# An antibody Fv against holo-[acyl-carrier-protein] synthase

Let's begin with a tryptophan. It sits in a glycine-rich loop of our target, holo-[acyl-carrier-protein] synthase from Bacillota, and offers a broad aromatic face to an antibody. Every structure and every change in binding that follows was computed, not measured.

The target: MSILGCGVDIVETERIAKAVARTRFQERVFSQAEREQLAGKGTQSWAGRFAAKEAVMKAIGTGWSRGVGFGQIEILTLETGRPIVKLSGTALEISRTLGVKEIFVSISHSRDYAVAFAVAVGEEM

The starting antibody Fv: VH: QVQLLQGGAGLLKPSETLSLTCAVYGGSYDVELWSWIRQPPGKGLEWIGEISFYELTKYNPSLESRISISVDTSKNQVFLRVRFVTAADTAVYFCSGIGPDDDNGENVEIWGQGTMVTVSS VL: DIVMTQSPLSLPVTPGEPASISCRSSQSVVNKNGLLSLVWYLQKPGQAPHLLIYLGSYRASGVPGRFSGSGSGTDFTLKISRVEVEDVGVYYCMQLLEVPYTFGQGTKLEIK

Here is the predicted structure of the unmutated complex.
């Protein structure tokens, strides 16, 4: 098992708040389960979850890619507060081609910024 | 059918400022990354720059001192300004957008049809 | 800047025959994860470009299966298994590894 990639993303919470104010954007970017966990939470929590999706894209090497979207990267928090990453669609296909077995994410935020870090681990193919 | 609709003036004098707009038309398409690309008549493509829906920009260094790209996320619109134009700025200017389609959350890329910009000599 | 060089610049073909377009970069466009930061576009006459291939080999939504992309390091190929009349136009490769993002010169595919 080795580190196959990592990614970091930082976003301004105000910019994410503008996008998230649109219900259609929420539904396209965040799964039902993610929206349920974020319901009633402040902008910083939404921005953190968004930054985590971008960090995961960077960690698997898709970056700002055609074909991979935020809806294909689901990040849920356990009752302990630990984030869990699930991939679907093209994001999953690419991760399997790369030999990724697991992705770890850490999220932190303040009033004005959210940051997320992602590490993809597995065996090189 | 969703399209990117381009607007702005196409005939300029040297030293004027080029201003172009690009907006989503004909349906819902939440653009996450906007780009501007230009094509001089009969020539290839040149990347101008990009802006994300949270206003993070990247510019072609050859143009960076003269350009700005801005976005109005609430209206799903992007803008390009190019200051101090010369005849070398004569080109068709395209916008493109990347964002999720309705079916599966997969990002797709859509281009506007282009705006011909002529800078008189 | 990464220079992208296409060959041939003009490619006359007969409908039904295969076609192959080469693109070469001045330096590797493989990212840290081993993915190709390379896309292919087709610009049909009088139209804007549209995406054919991303990450070197993934077909964009709606692109016919006769199109395929491949390559490694600095050498990339777009193949059309059976050319159809609607495939005429100018094909561009583009690298997305480093700013400024750069295009090849274009390959004009024409019907003989």
């Amino acid at each position: 098992m080795s580190i196959l990639g990592c990614g970091v993303d930082i976003v301004e919470t105000e910019r994410i708040a503008k996008a998230v104010a649109r219900t259609r954007f929420q539904e396209r970017v965040f799964s039902q389960a993610e929206r349920e966990q974020l319901a009633g939470k402040g902008t910083q929590s939404w921005a953190g979850r968004f930054a985590a999706k971008e960090a995961v894209m960077k960690a698997i090497g898709t970056g700002w890619s055609r074909g991979v979207g935020f809806g294909q990267i689901e990040i849920l928090t356990l009752e302990t507060g630990r984030p869990i990453v699930k991939l679907s669609g093209t994001a999953l296909e690419i991760s399997r081609t790369l030999g990724v077995k697991e992705i770890f994410v850490s999220i932190s935020h303040s009033r004005d910024y959210a940051v997320a870090f992602a590490v993809a681990v597995g065996e090189e193919m | 059918q969703v399209q990117l609709l381009q607007g702005g003036a196409g005939l300029l004098k040297p030293s004027e400022t080029l201003s172009l707009t690009c907006a989503v038309y004909g349906g819902s398409y939440d653009v996450e990354l906007w780009s501007w690309i230009r094509q001089p008549p009969g020539k290839g493509l040149e990347w101008i720059g990009e802006i994300s829906f949270y206003e993070l920009t990247k510019y072609n260094p050859s143009l960076e001192s003269r350009i700005s790209i801005s976005v109005d996320t609430s209206k799903n619109q992007v803008f390009l300004r190019v200051r101090f134009v010369t005849a070398a700025d004569t080109a068709v200017y395209f916008c493109s957008g990347i964002g999720p389609d309705d079916d599966n959350g997969e990002n797709v890329e859509i281009w506007g049809q282009g705006t011909m910009v002529t800078v008189s000599s | 800047d990464i220079v992208m060089t296409q060959s041939p610049l003009s490619l006359p073909v007969t409908p039904g025959e295969p076609a192959s377009i080469s693109c070469r970069s001045s330096q590797s466009v493989v990212n840290k994860n081993g993915l190709l930061s390379l896309v292919w576009y087709l610009q049909k006459p009088g139209q804007a470009p549209h995406l054919l291939i991303y990450l070197g080999s993934y077909r964009a939504s709606g692109v016919p299966g006769r199109f395929s992309g491949s390559g490694s390091g600095t050498d990339f190929t777009l193949k059309i298994s059976r050319v159809e009349v609607e495939d005429v136009g100018v094909y561009y490769c583009m690298q997305l590894l480093e700013v400024p993002y750069t295009f090849g010169q274009g390959t004009k595919l024409e019907i003989k």

Numbering runs sequentially along each chain. At the start, the heavy chain lay against that tryptophan, the target's Trp64, and nearby phenylalanines, while the light chain met the same loop and a neighbouring helix. Each variant was made from the best design so far, which we'll call the template.

## Variant 1

With heavy-chain Glu32 to Asn and Gly105 to Trp, the modelled variant was seemingly no different as a binder. Asn32 kept the target's Trp64 but lost Phe70. Trp105 spread over target residues 27 to 31 and Gly71, where glycine had made little contact. Gain and loss may have cancelled, and neither mutation was kept.

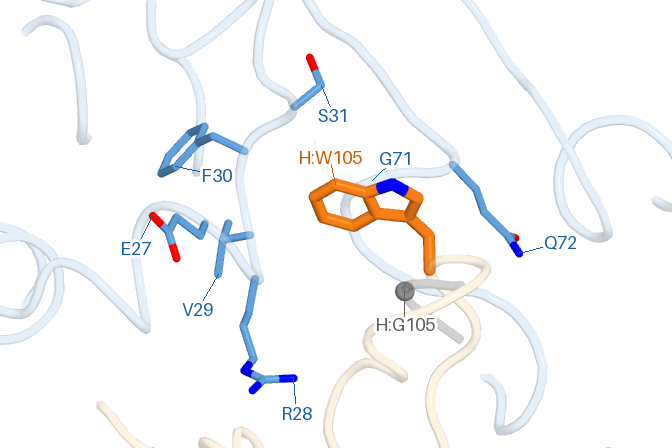
Heavy-chain Gly105 to Trp near the target's Arg28, Val29 and Phe30, with the old side chain gray, the new one orange and the target blue. Each close-up shows one of several predicted models, with close polar atoms joined by dashes; the text follows the consensus of the predictions, so the two can differ.

## Variant 2

So, light-chain Ser37 to Phe versus the template: the variant was predicted to bind far tighter. Serine, in CDR-L1, had no lasting contact, whereas the ring rested on the target's Thr62. Heavy-chain Asn107 and light-chain Tyr54 also gained hydrogen bonds, so perhaps the ring helped seat the antibody. This became the template.

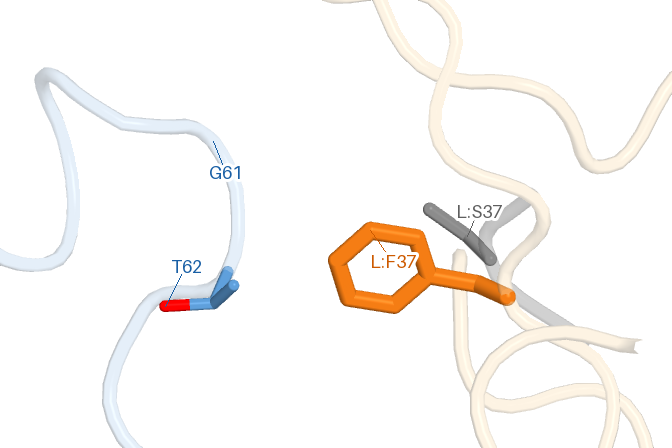
Light-chain Ser37 to Phe beside the target's Gly61 and Thr62.

## Variant 3

Predicted binding for heavy-chain Val31 to Ile with Asp101 to Gly seemed level with the template. Neither residue at position 31 engaged the target. Position 101 exchanged a hydrogen bond to the target's Gln72 for a backbone bond to Arg28, plausibly an even trade. The template stayed.

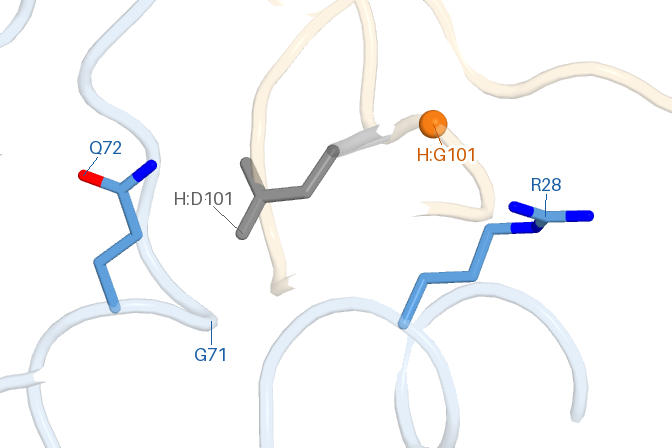
Heavy-chain Asp101 to Gly near the target's Arg28 and Gln72.

## Variant 4

Heavy-chain Pro100 to Met with light-chain Tyr58 to Thr gave, in the model, a much weaker binder. Methionine touched the target's Arg28, as proline had, but threonine lost the tyrosine's contact with Ile94. Either lost rigidity in CDR-H3 or lost hydrophobic cover could have been responsible, and both mutations were dropped.

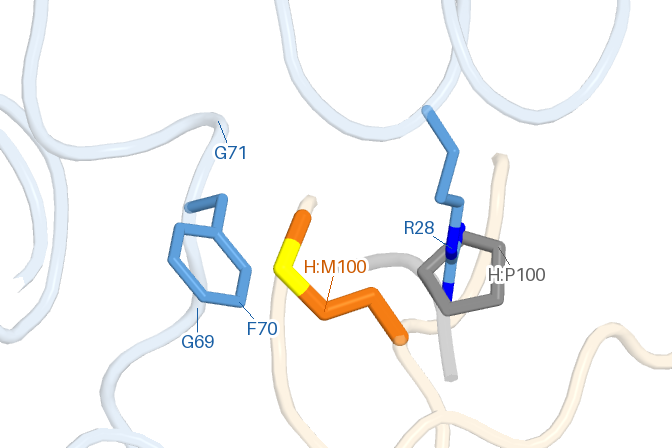
Heavy-chain Pro100 to Met near the target's Arg28 and Phe70.

## Variant 5

Now heavy-chain Tyr54 to Thr with light-chain Phe37 to Ala: this variant was predicted to bind more weakly than the template. Tyr54 had lain against the target's Arg15, Ile16 and Phe50 and hydrogen-bonded to Glu54. Threonine kept only a backbone bond to Arg15, and Ala37 no longer reached Thr62. With both rings gone together, we can't divide the blame.

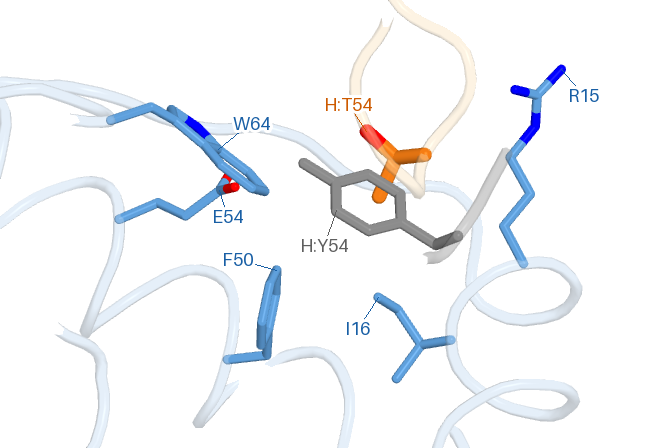
Heavy-chain Tyr54 to Thr among the target's Arg15, Ile16, Phe50 and Glu54.

## Variant 6

For heavy-chain Leu33 to Asn, computed binding seemed about equal to the template's. Both side chains rested on the target's Trp64, suggesting that this contact did not require a purely hydrophobic partner. Leucine stayed.

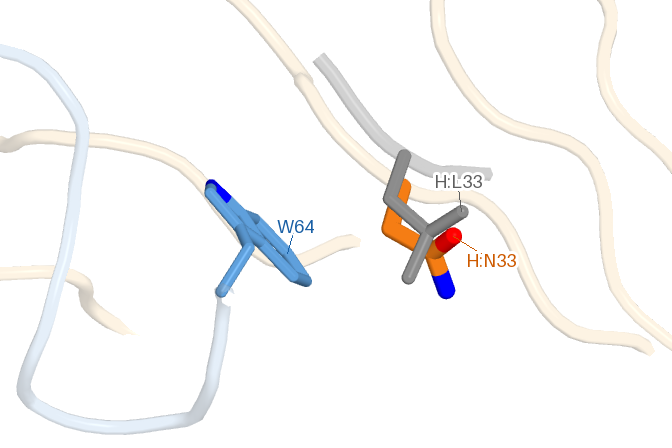
Heavy-chain Leu33 to Asn beside the target's Trp64.

## Variant 7

The heavy-chain Glu32 to Phe variant, modelled with the target, was seemingly a stronger binder. Glutamate had touched the target's Trp64, and phenylalanine added Phe25, Val29 and Phe70. An aromatic ring probably suited this greasy patch better than a carboxylate, which is costly to pull out of water. This became the template.

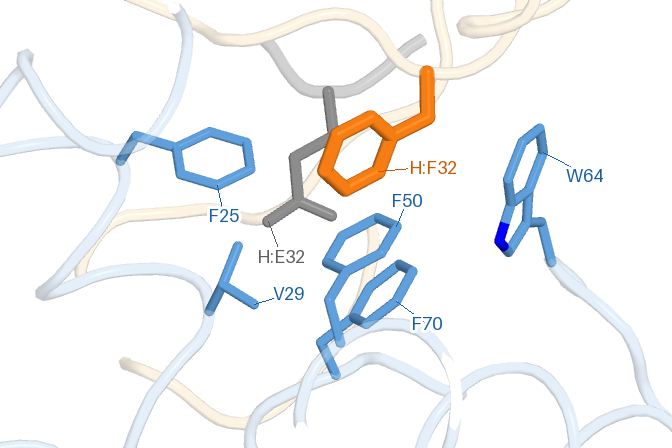
Heavy-chain Glu32 to Phe among the target's Phe25, Val29, Trp64 and Phe70.

## Variant 8

So, heavy-chain Asn104 to Val versus the template: they were predicted to bind about the same. Asparagine had only grazed the target's Gln72, and valine found no steady partner. Little seemed at stake here, and the template stood.

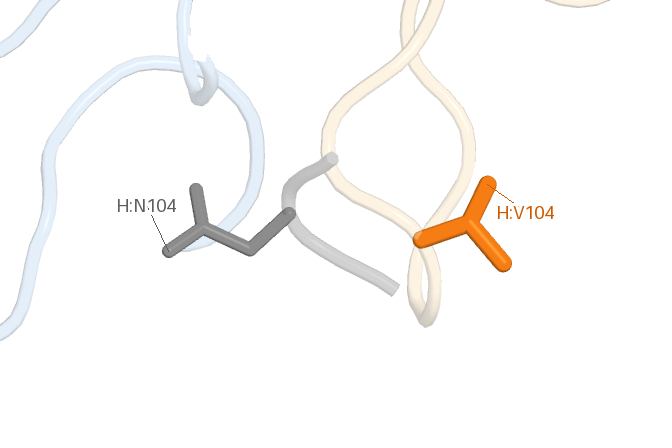
Heavy-chain Asn104 to Val, with the old binder laid onto the new pose and no target residue close enough to draw.

## Variant 9

Predicted binding for heavy-chain Phe53 to Tyr seemed lower than for the template. The new hydroxyl bonded to the target's Glu54, and the ring kept Phe50 and Trp64, but contacts with Arg15, Ile16 and Ala19 went. Accommodating a polar tip may have shifted the ring away from that helix. Phenylalanine stayed.

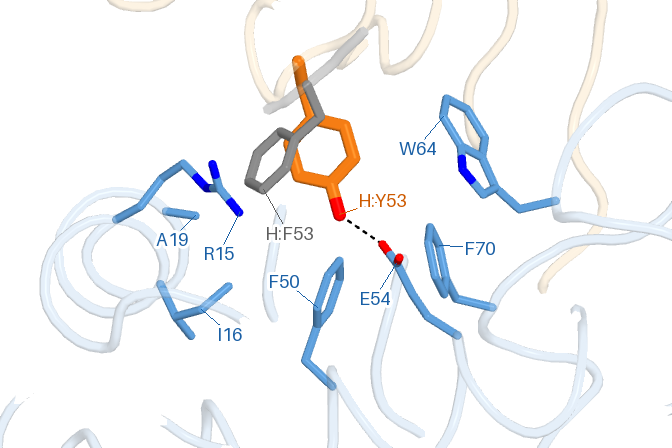
Heavy-chain Phe53 to Tyr near the target's Arg15, Ile16, Phe50 and Glu54.

## Variant 10

Heavy-chain Pro100 to Trp, once modelled, looked a far weaker binder. Tryptophan kept the target's Arg28 and added Gly71, yet heavy-chain Phe32 lost Trp64 and heavy-chain Phe53 lost Arg15. Proline restricts the backbone, so replacing it may have unsettled CDR-H3 and its neighbours. The mutation was discarded.

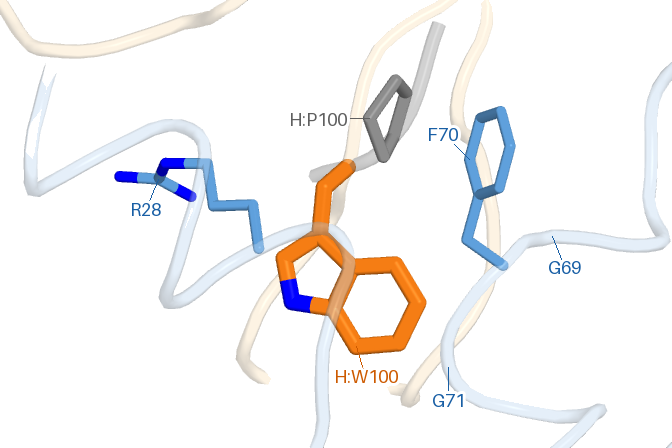
Heavy-chain Pro100 to Trp near the target's Arg28 and Gly71.

## Variant 11

Take heavy-chain Ile98 to Thr against the template: they were expected to bind about equally. Isoleucine had leaned on the target's Arg66, while threonine merely brushed Ser65. That contact apparently contributed little, and the template was unchanged.

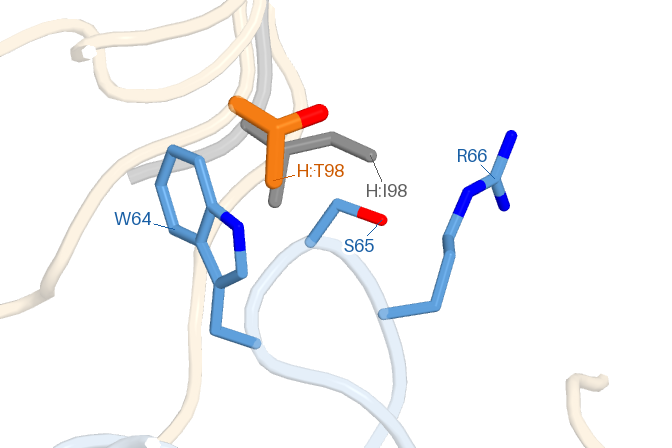
Heavy-chain Ile98 to Thr near the target's Ser65 and Arg66.

## Variant 12

For heavy-chain Phe53 to Tyr with light-chain Tyr58 to Arg, computed binding seemed lower than the template's. Tyr53 retained only the target's Phe50. Arg58 kept Ile94, lost Thr90 and formed a salt bridge with Glu93. Tyr53 alone had already been unfavorable, so the arginine's own effect remained unclear. Neither was kept.

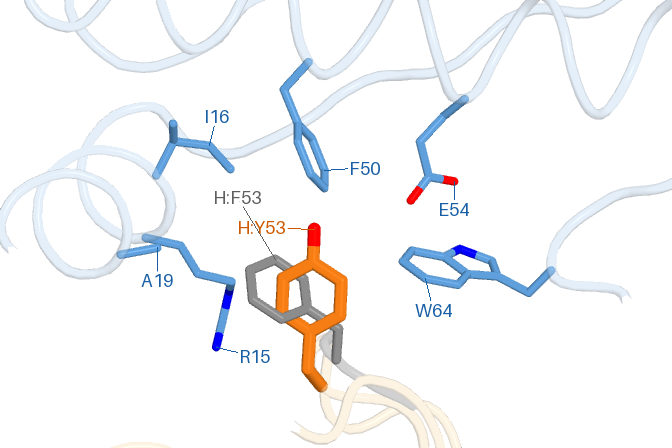
Heavy-chain Phe53 to Tyr near the target's Arg15, Phe50 and Trp64.

## Variant 13

The variant with heavy-chain Leu33 to Lys and Asp101 to Gly was seemingly a stronger binder in the model. Leucine had by now only skimmed the target's Trp64, whereas lysine lay against it, and lysine's long, positively charged side chain can suit an aromatic face. Position 101 was marginal to the interface before and after, though neighbouring heavy-chain Pro100 gained the target's Val29. Neither mutation was tried alone, so both entered the template with the credit undivided.

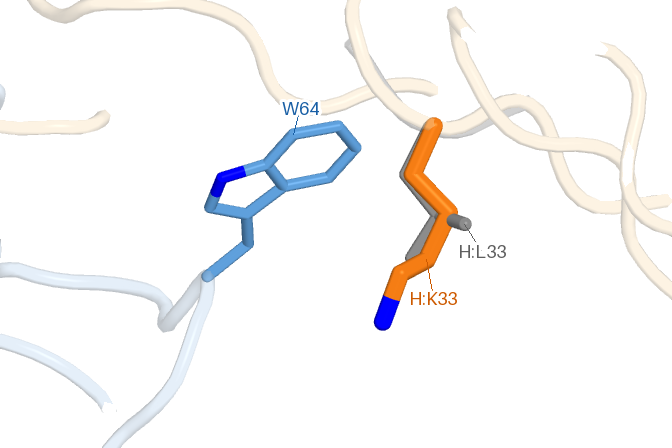
Heavy-chain Leu33 to Lys beside the target's Trp64.

## Variant 14

So, light-chain Asn33 to Asp and Phe37 to Gly versus the template: the variant was predicted to bind more weakly. Asn33 had hydrogen-bonded to the backbone of the target's Ala59. Aspartate, unable to donate that bond, kept only Gly61. Gly37 also gave up the ring's slight contact with Gly61 and Thr62. Either loss could have mattered, and the template stood.

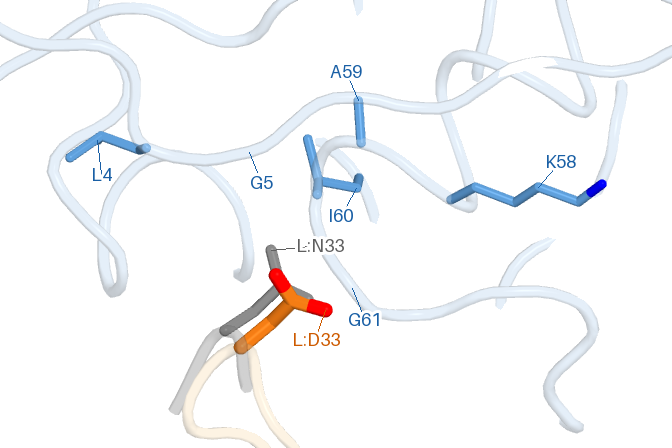
Light-chain Asn33 to Asp near the target's Ala59, Ile60 and Gly61.

## Variant 15

Predicted binding for heavy-chain Asp30 to Ser with light-chain Asn33 to Phe seemed below the template's. Serine lost the salt bridge to the target's Arg22. Phe33 touched more surface, including the target's Gly5 and Leu98, but gave up the bond to Ala59. The extra packing apparently couldn't repay the polar losses, and the pair was dropped.

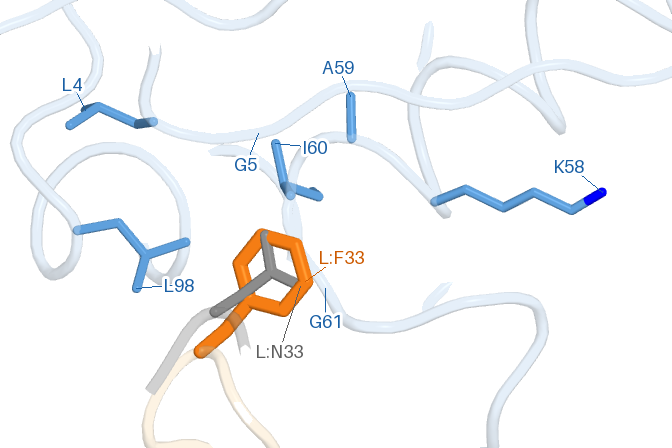
Light-chain Asn33 to Phe near the target's Gly5, Ala59 and Leu98.

## Variant 16

Heavy-chain Asp30 to Gly, modelled in the complex, was seemingly a weaker binder. Both the salt bridge to the target's Arg22 and the contact with Phe25 disappeared. This mutation stood alone, which argues that the aspartate was useful, although glycine may also have loosened CDR-H1. Aspartate stayed.

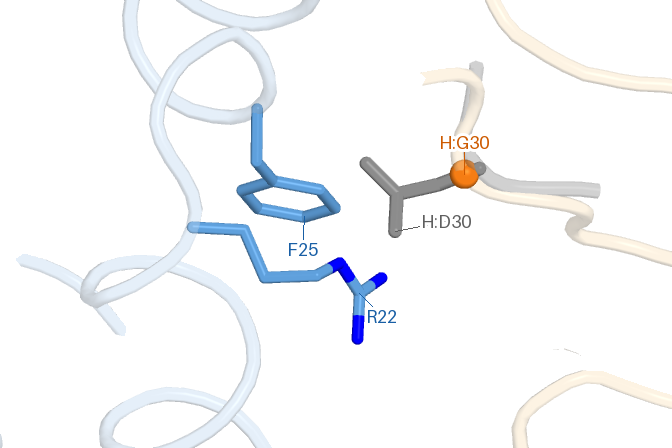
Heavy-chain Asp30 to Gly near the target's Arg22 and Phe25.

## Variant 17

And heavy-chain Pro100 to Lys versus the template: the variant was predicted to bind far more weakly. Lysine hydrogen-bonded to the target's Arg28 but lost proline's contact with Val29 and its backbone bond to Phe70. Methionine, tryptophan and lysine differ widely, yet each came with a large predicted loss, pointing to proline's shape as the likely requirement.

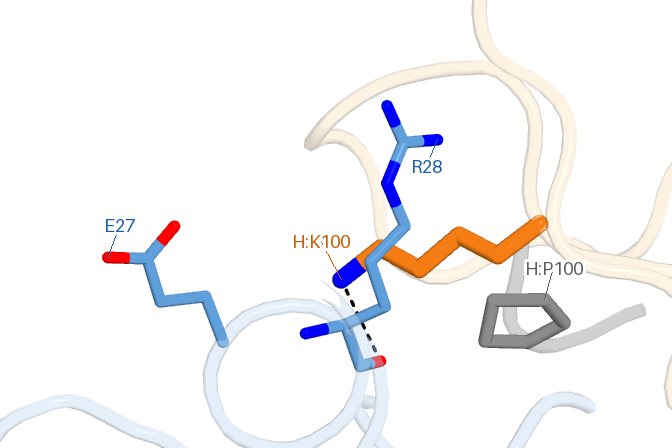
Heavy-chain Pro100 to Lys near the target's Glu27 and Arg28, with the old binder laid onto the new pose.

## What this target wants

The best design was variant 13, carrying light-chain Ser37 to Phe and heavy-chain Glu32 to Phe, Leu33 to Lys and Asp101 to Gly. It was predicted to bind far better than the start, with a confidently modelled interface.

Its sequence: VH: QVQLLQGGAGLLKPSETLSLTCAVYGGSYDVFKWSWIRQPPGKGLEWIGEISFYELTKYNPSLESRISISVDTSKNQVFLRVRFVTAADTAVYFCSGIGPGDDNGENVEIWGQGTMVTVSS VL: DIVMTQSPLSLPVTPGEPASISCRSSQSVVNKNGLLFLVWYLQKPGQAPHLLIYLGSYRASGVPGRFSGSGSGTDFTLKISRVEVEDVGVYYCMQLLEVPYTFGQGTKLEIK

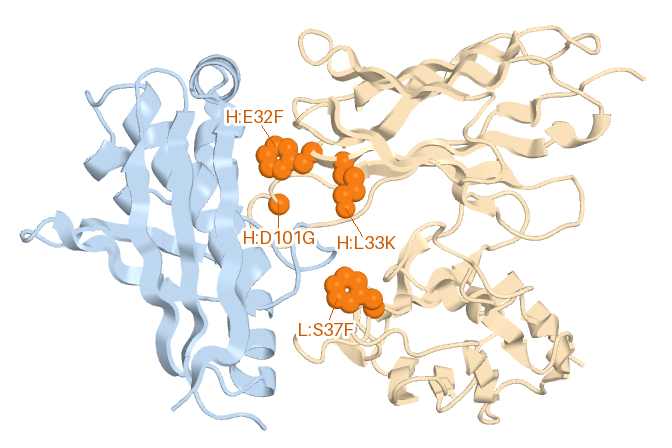
The final complex, with the target pale blue, the binder pale orange and side chains that differ from the start as orange spheres.

The predictions favored an aromatic core around the target's Trp64: heavy-chain Phe32 reaching the target's phenylalanines, with heavy-chain Phe53 and Tyr54 alongside. Heavy-chain Lys33 on Trp64 was favored in partnership with heavy-chain Gly101. They also favored phenylalanine at light-chain 37, although its final contact was too slight to explain its large benefit.

Around that core, they favored proline at heavy-chain 100 and an acid at heavy-chain 30, facing the target's Arg22. Less certainly, they supported light-chain Asn33 as a hydrogen-bond donor and light-chain Tyr58 over the target's Ile94. Heavy-chain 98 and 104 tolerated the substitutions tried.

On these predictions, avoid replacing that proline, adding a hydroxyl to heavy-chain Phe53 or removing the charge of heavy-chain Asp30, and don't assume that a bulkier side chain helps just because it touches more of the target.